# Shaping a minibinder for yeast profilin

The target is profilin from Saccharomycetales.

Target sequence: MSWQAYTDNLVSSGKIDKAALYSRAGDSLWAQSSNFQLDPKEITGIAKGYDDPSDLQAHGLHVQGQKYMLLRADDRSIYGRLDAEGVVAVRTKQAILIAHYPAGVVAGEATTVVEKLADYLISVNY

Starting binder: QLSPSERQIALLELYEKIYGKYVPEFKEFIEKIKKENLSADEIIRAFDEFIEENPKKFYEAMKQ

Here is the predicted structure of the unmutated complex.
Amino acid sequence: MSWQAYTDNLVSSGKIDKAALYSRAGDSLWAQSSNFQLDPKEITGIAKGYDDPSDLQAHGLHVQGQKYMLLRADDRSIYGRLDAEGVVAVRTKQAILIAHYPAGVVAGEATTVVEKLADYLISVNY
Amino acid sequence: QLSPSERQIALLELYEKIYGKYVPEFKEFIEKIKKENLSADEIIRAFDEFIEENPKKFYEAMKQ
Repeated sequence: MSWQAYTDNLVSSGKIDKAALYSRAGDSLWAQSSNFQLDPKEITGIAKGYDDPSDLQAHGLHVQGQKYMLLRADDRSIYGRLDAEGVVAVRTKQAILIAHYPAGVVAGEATTVVEKLADYLISVNY
Repeated sequence: QLSPSERQIALLELYEKIYGKYVPEFKEFIEKIKKENLSADEIIRAFDEFIEENPKKFYEAMKQ
């Protein structure tokens, strides 16, 4: 199964409009939906935030040049919100799943979709 | 050494220091959360709802 199949799965849920899959260190893009590529500084900042959230807490989460208010940052999950939109970034054993949800989507539904895919990847050692 | 819920409360308190002048209700919100013995997930959802209830204030706060 290609990495693209996973980003396609997230988007087809109806809760996520843009998605990407990066290596755990954030230094390699494995797959993306159309027009969802992060600046290297943005993805590196996310990858660091799982181990040390202090910079994200002080300066916010930046995705595609937009600043999101940090709602959560722990060893697995980083959530951000900007107005009615949001970003969900979940780290697995080998990857970071990152997704954007548009206005009108219930945040908990978007986070659940991403967290469930992360659970699957972890269960198969990814 | 903080529990997951204590970490969420600490984040809210940091945000009250940063954004509280734009969102005067923030202090009262945090006091309510502290009394309710919520899980980390429940605190995250409550904060999300608080932002939804105050969209203009948070929009202005984020423009710093």

All structures and binding outcomes here are inferred by computation rather than measured.

## Along the target strand from Met69 to Arg72

Problem: The first round changes binder tyrosine 15 to arginine and isoleucine 51 to glutamate. The tyrosine touches target Met69 and Leu70, hydrogen-bonding to the latter's backbone, and the isoleucine rests on target Arg81. Does binding survive intact?

Solution: No, predicted binding weakens sharply, and no reliable pose emerges. Charges may suit these packing sites poorly, but the two effects cannot be separated.

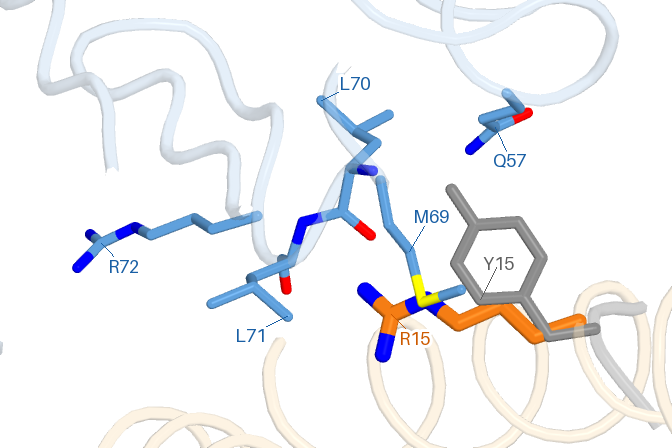
Tyrosine 15 to arginine, overlaid on the parent's pose near target Met69 and Leu70, with the old side chain gray, the new one orange and target residues blue. Throughout, dashed lines are the polar contacts of just the one model drawn; the text goes by what most predictions agree on, which may be fewer bonds.

Problem: Binder tyrosine 15 goes to glutamine, tyrosine 19 to glutamate and aspartate 48 to tryptophan. Both tyrosines touch target Met69, and the aspartate forms a salt bridge with target Arg81. Is this a stronger binder?

Solution: No, it is predicted to be far weaker and cannot be placed confidently. Lost aromatic packing or crowding by tryptophan could contribute.

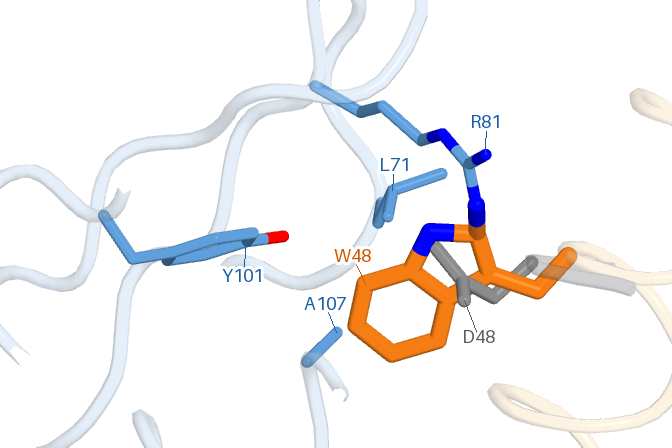
Aspartate 48 to tryptophan, near target Leu71 and Arg81.

Problem: Changing binder glutamine 8 to leucine replaces a hydrogen-bond partner of the target's Leu71 backbone. True or false: the variant and the parent sequence bind about equally?

Solution: False; modelled binding is much worse, and the pose is uncertain. Leucine's side chain cannot hydrogen-bond, suggesting that this link helps anchor the first helix.

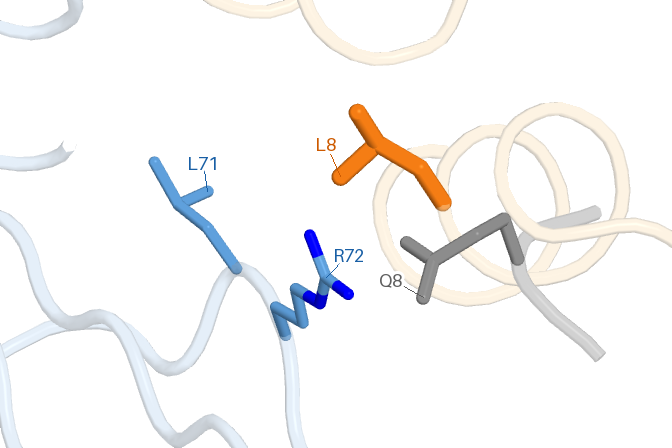
Glutamine 8 to leucine, near target Leu71 and Arg72.

Problem: Binder proline 4 goes to serine and phenylalanine 58 to isoleucine. The proline has no lasting contact, while the phenylalanine lies against target Met69. What is your verdict?

Solution: Neutral; predicted binding is flat. Isoleucine still reaches target Met69, so a smaller hydrophobic group may suffice. The parent sequence stays.

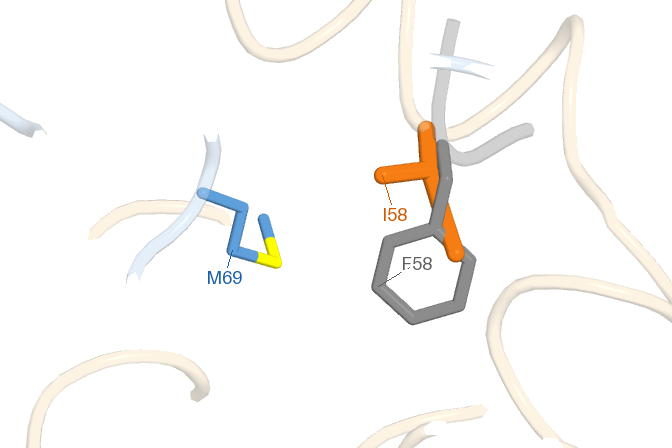
Phenylalanine 58 to isoleucine, beside target Met69.

## Around target Arg81 and Gly108

Problem: Binder arginine 45, which lacks a steady contact, goes to glutamate, and aspartate 48, paired with target Arg81, goes to alanine. Is this harmful or helpful?

Solution: Very helpful in the prediction, and both edits enter the parent sequence. Binder Glu45 hydrogen-bonds to the target's Gly108 backbone, Ala48 rests on target Arg81, and Ile44 gains target Leu71 and Tyr79. A closer fit may outweigh the salt bridges lost at binder positions 41 and 48, though neither edit is tested alone.

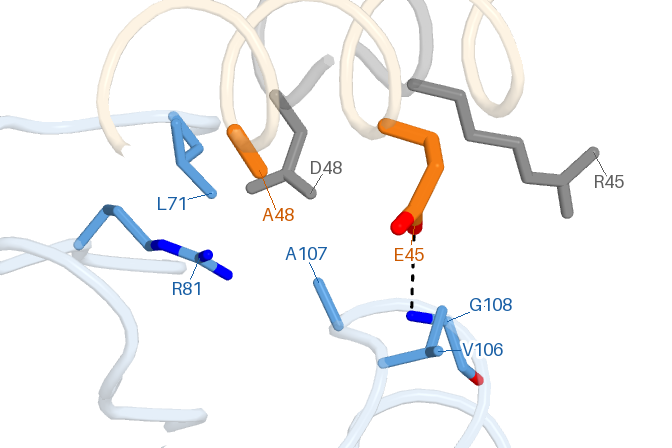
Aspartate 48 to alanine and arginine 45 to glutamate, near target Arg81 and Gly108.

## Target Gln57 and Arg72

Problem: Binder leucine 11 goes to proline, tyrosine 15 to serine and isoleucine 18 to tyrosine. On the target, the leucine touches Leu71, the tyrosine covers Met69 and Leu70, and the isoleucine grazes Gln57. Does binding survive intact?

Solution: Yes, computed binding holds, though the edits are not kept. All three new residues contact target Gln57, and binder Tyr18 also meets target Ala58, perhaps offsetting the lost packing.

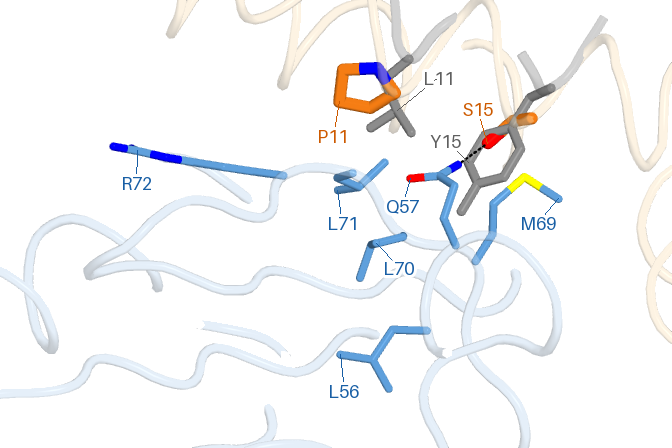
Tyrosine 15 to serine and leucine 11 to proline, near target Gln57 and Leu71.

Problem: Binder aspartate 41, which only brushes target Arg72, goes to tyrosine. Is the variant a stronger binder?

Solution: No, it is predicted to be weaker. Tyrosine hydrogen-bonds to target Arg72, while distant binder Met62 loses its backbone hydrogen bond to target Lys67. The local contacts do not explain the decline.

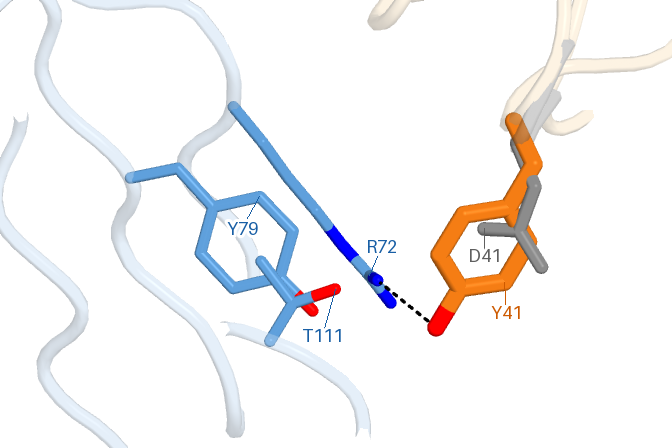
Aspartate 41 to tyrosine, near target Arg72 and Tyr79.

## The target's Asp83 loop and Ala107 helix

Problem: Binder proline 55, scarcely in contact with target Asp83, goes to histidine. True or false: binding stays about equal?

Solution: False; the variant is expected to bind better and becomes the parent sequence. Histidine lies against target Asp83, while binder Glu45 and Ala48 gain contacts too. Its longer reach may help seat the third helix.

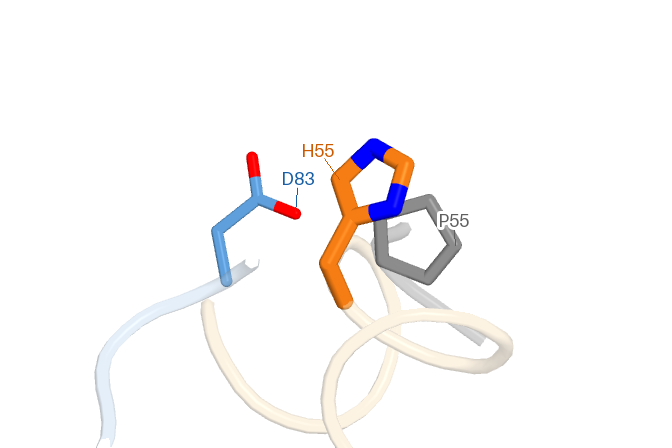
Proline 55 to histidine, beside target Asp83.

Problem: Binder tyrosine 19 goes to arginine and glutamate 45 to histidine. The tyrosine touches target Met69, and the glutamate hydrogen-bonds to the backbone of target Ala107 and Gly108. What verdict would you give?

Solution: Unfavourable; predicted binding falls steeply. Arginine bonds to the target's Ala58 backbone but approaches its positive Lys67, and histidine merely rests on target Gly108. Repulsion and lost hydrogen bonds may both matter.

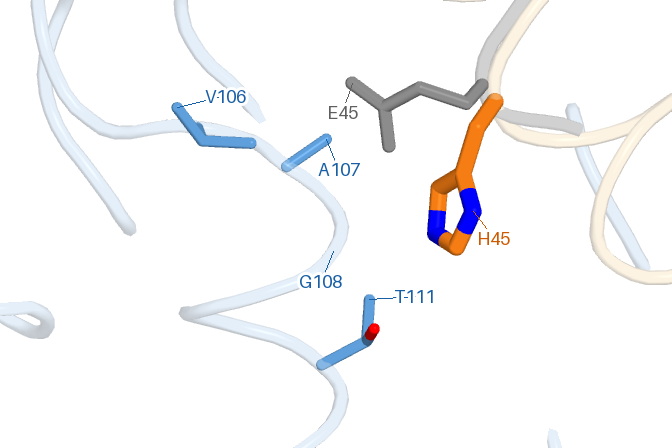
Glutamate 45 to histidine, near target Ala107 and Gly108.

Problem: Binder glutamate 52, which pairs with target Arg81 and touches Asp83 and Ala84, goes to arginine. Is that harmful or helpful?

Solution: Neither; the prediction is roughly neutral, and glutamate stays. Arginine keeps the loop contacts but sits near the like charge of target Arg81, suggesting that this salt bridge is dispensable.

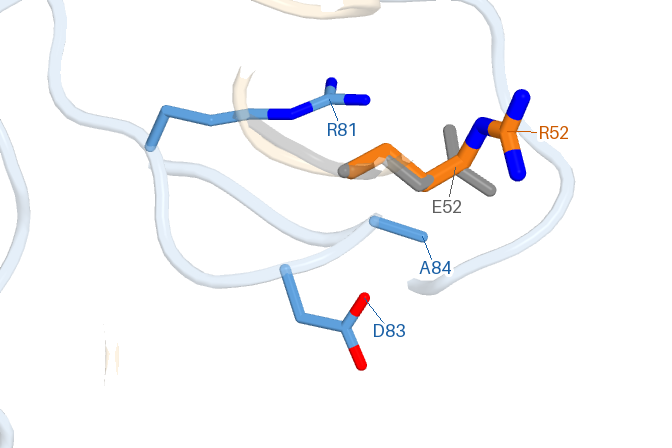
Glutamate 52 to arginine, near target Arg81, Asp83 and Ala84.

Problem: Binder tyrosine 59, with no stable target partner, goes to arginine. Does binding survive?

Solution: Yes, modelled binding is about unchanged, and the edit is set aside. Arginine forms a salt bridge with target Asp83, which may only repay the cost of shedding water.

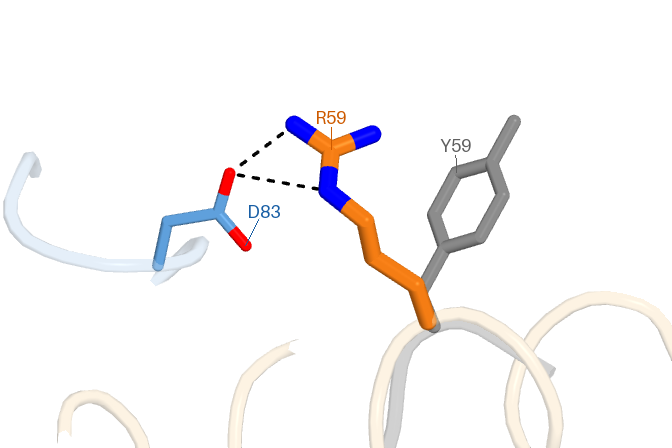
Tyrosine 59 to arginine, beside target Asp83.

## The binder's third helix and target Lys67

Problem: Binder glutamate 45 goes to serine, alanine 48 to arginine and methionine 62 to glutamate. On the target, the old residues respectively contact Ala107 and Gly108, Leu71 and Arg81, and Lys67 through Met69. Is this variant stronger?

Solution: No, it is predicted to bind far more weakly, with no dependable pose. Arginine could crowd and repel target Arg81, while the other edits may sacrifice hydrogen bonds and packing.

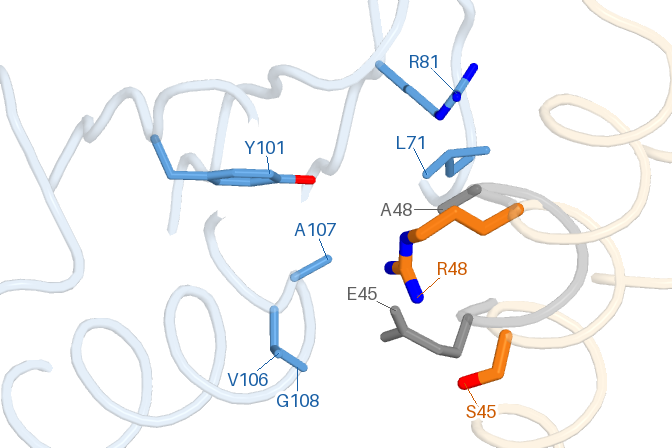
Alanine 48 to arginine and glutamate 45 to serine, near target Arg81 and Gly108.

Problem: This round changes binder glutamine 8 to tyrosine, histidine 55 to tyrosine and methionine 62 to aspartate. Their target partners are, respectively, the Leu71 backbone, Asp83, and Lys67 through Met69. True or false: the variant matches the parent sequence?

Solution: False; computed binding is worse. Binder Tyr8 bonds to target Arg72, Tyr55 touches target Leu82 and Asp83, and Asp62 pairs with target Lys67. These apparently fail to replace the glutamine's hydrogen bond and the methionine's broad packing.

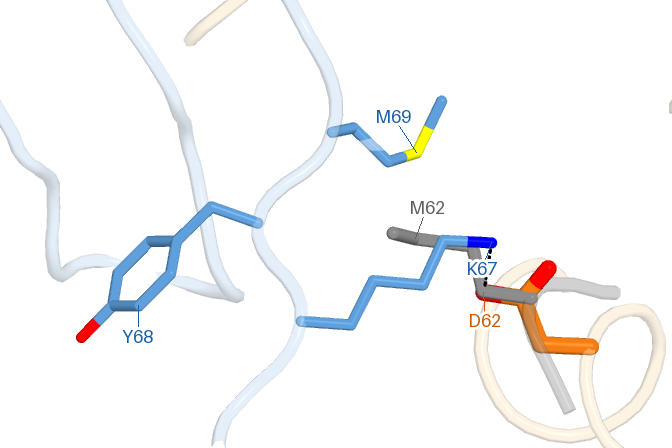
Methionine 62 to aspartate, near target Lys67, Tyr68 and Met69.

Problem: Binder tyrosine 15 and glutamate 45 both go to tryptophan, and methionine 62 to valine. On the target, the tyrosine touches Gln57, Met69 and Leu70, the glutamate Ala107 and Gly108, and the methionine Lys67 through Met69. What is the verdict?

Solution: Unfavourable; predicted binding drops greatly. Both tryptophans pack widely, but the glutamate's hydrogen bonds vanish and valine misses target Tyr68. Bulk seems a poor substitute for those interactions.

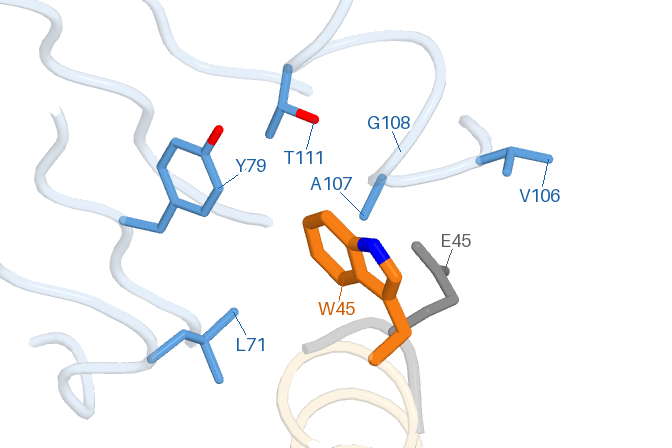
Glutamate 45 to tryptophan, near target Tyr79, Ala107, Gly108 and Thr111.

## The target backbone at Gln57

Problem: Binder tyrosine 15 goes to lysine, isoleucine 18 to glutamine and tyrosine 59 to arginine. The first touches target Gln57, Met69 and Leu70, the second grazes Gln57, and the third has no steady partner. Harmful or helpful?

Solution: Helpful, by prediction, and all three join the parent sequence. Lysine and glutamine hydrogen-bond to the target's Gln57 backbone, while arginine touches target Leu82 and pairs with Asp83. Since that arginine was neutral alone, the gain probably involves the first-helix edits.

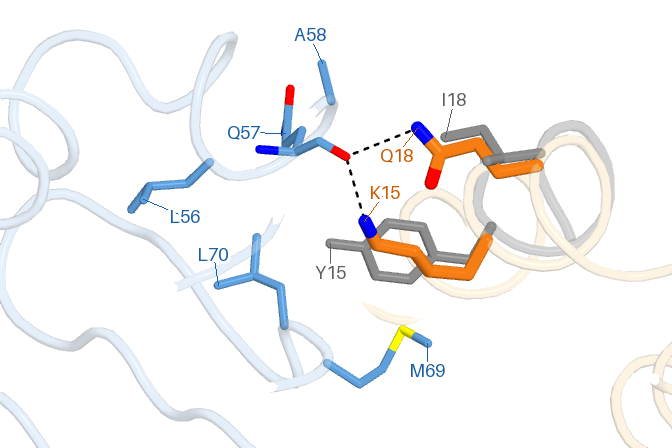
Tyrosine 15 to lysine and isoleucine 18 to glutamine, near target Gln57 and Met69.

Problem: Binder lysine 15, which bonds to the target's Gln57 backbone and touches Met69, goes to glutamine. Does binding survive intact?

Solution: Yes, predicted binding is about the same, and lysine stays. Glutamine still touches target Met69 and bonds to the Leu70 backbone instead, so the positive charge appears unnecessary.

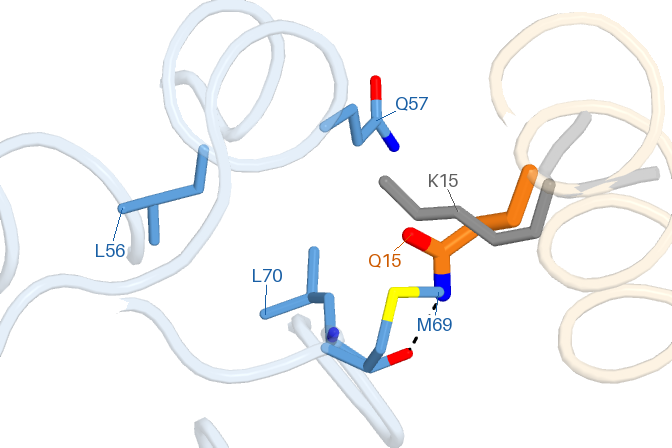
Lysine 15 to glutamine, near target Gln57, Met69 and Leu70.

## The whole interface

The best design overall is: QLSPSERQIALLELKEKQYGKYVPEFKEFIEKIKKENLSADEIIEAFAEFIEENHKKFREAMKQ

It carries Lys15, Gln18, Glu45, Ala48, His55 and Arg59. Its interface is confidently modelled, and it is predicted to bind far better than the start.

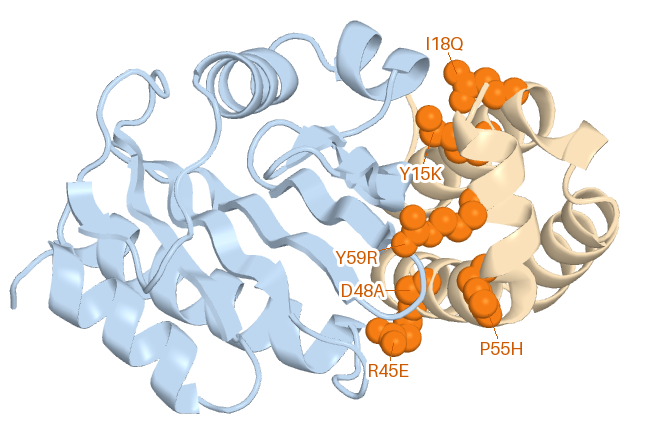
The final complex, with the target pale blue, the binder pale orange and side chains that differ from the start as orange spheres.

The predictions favor hydrophobic cover over target Met69 through Leu71, supplied by binder Leu11, Tyr19, Ile44, Phe47, Ile51, Phe58 and Met62. Around it, they favor polar side chains that reach the target's backbone: binder Gln8 to Leu71, Glu45 to Gly108, and Lys15 and Gln18 to Gln57. Small Ala48 and His55 suit the binder's face toward target Arg81 and Asp83, while binder positions 15, 52 and 59 allow some variety.

In the binder, the predictions argue against leucine at 8 and tyrosine at 41. Less certainly, because those edits come in groups, they discourage bulk at 48, charge at 19 or 51, and replacing Glu45 or Met62.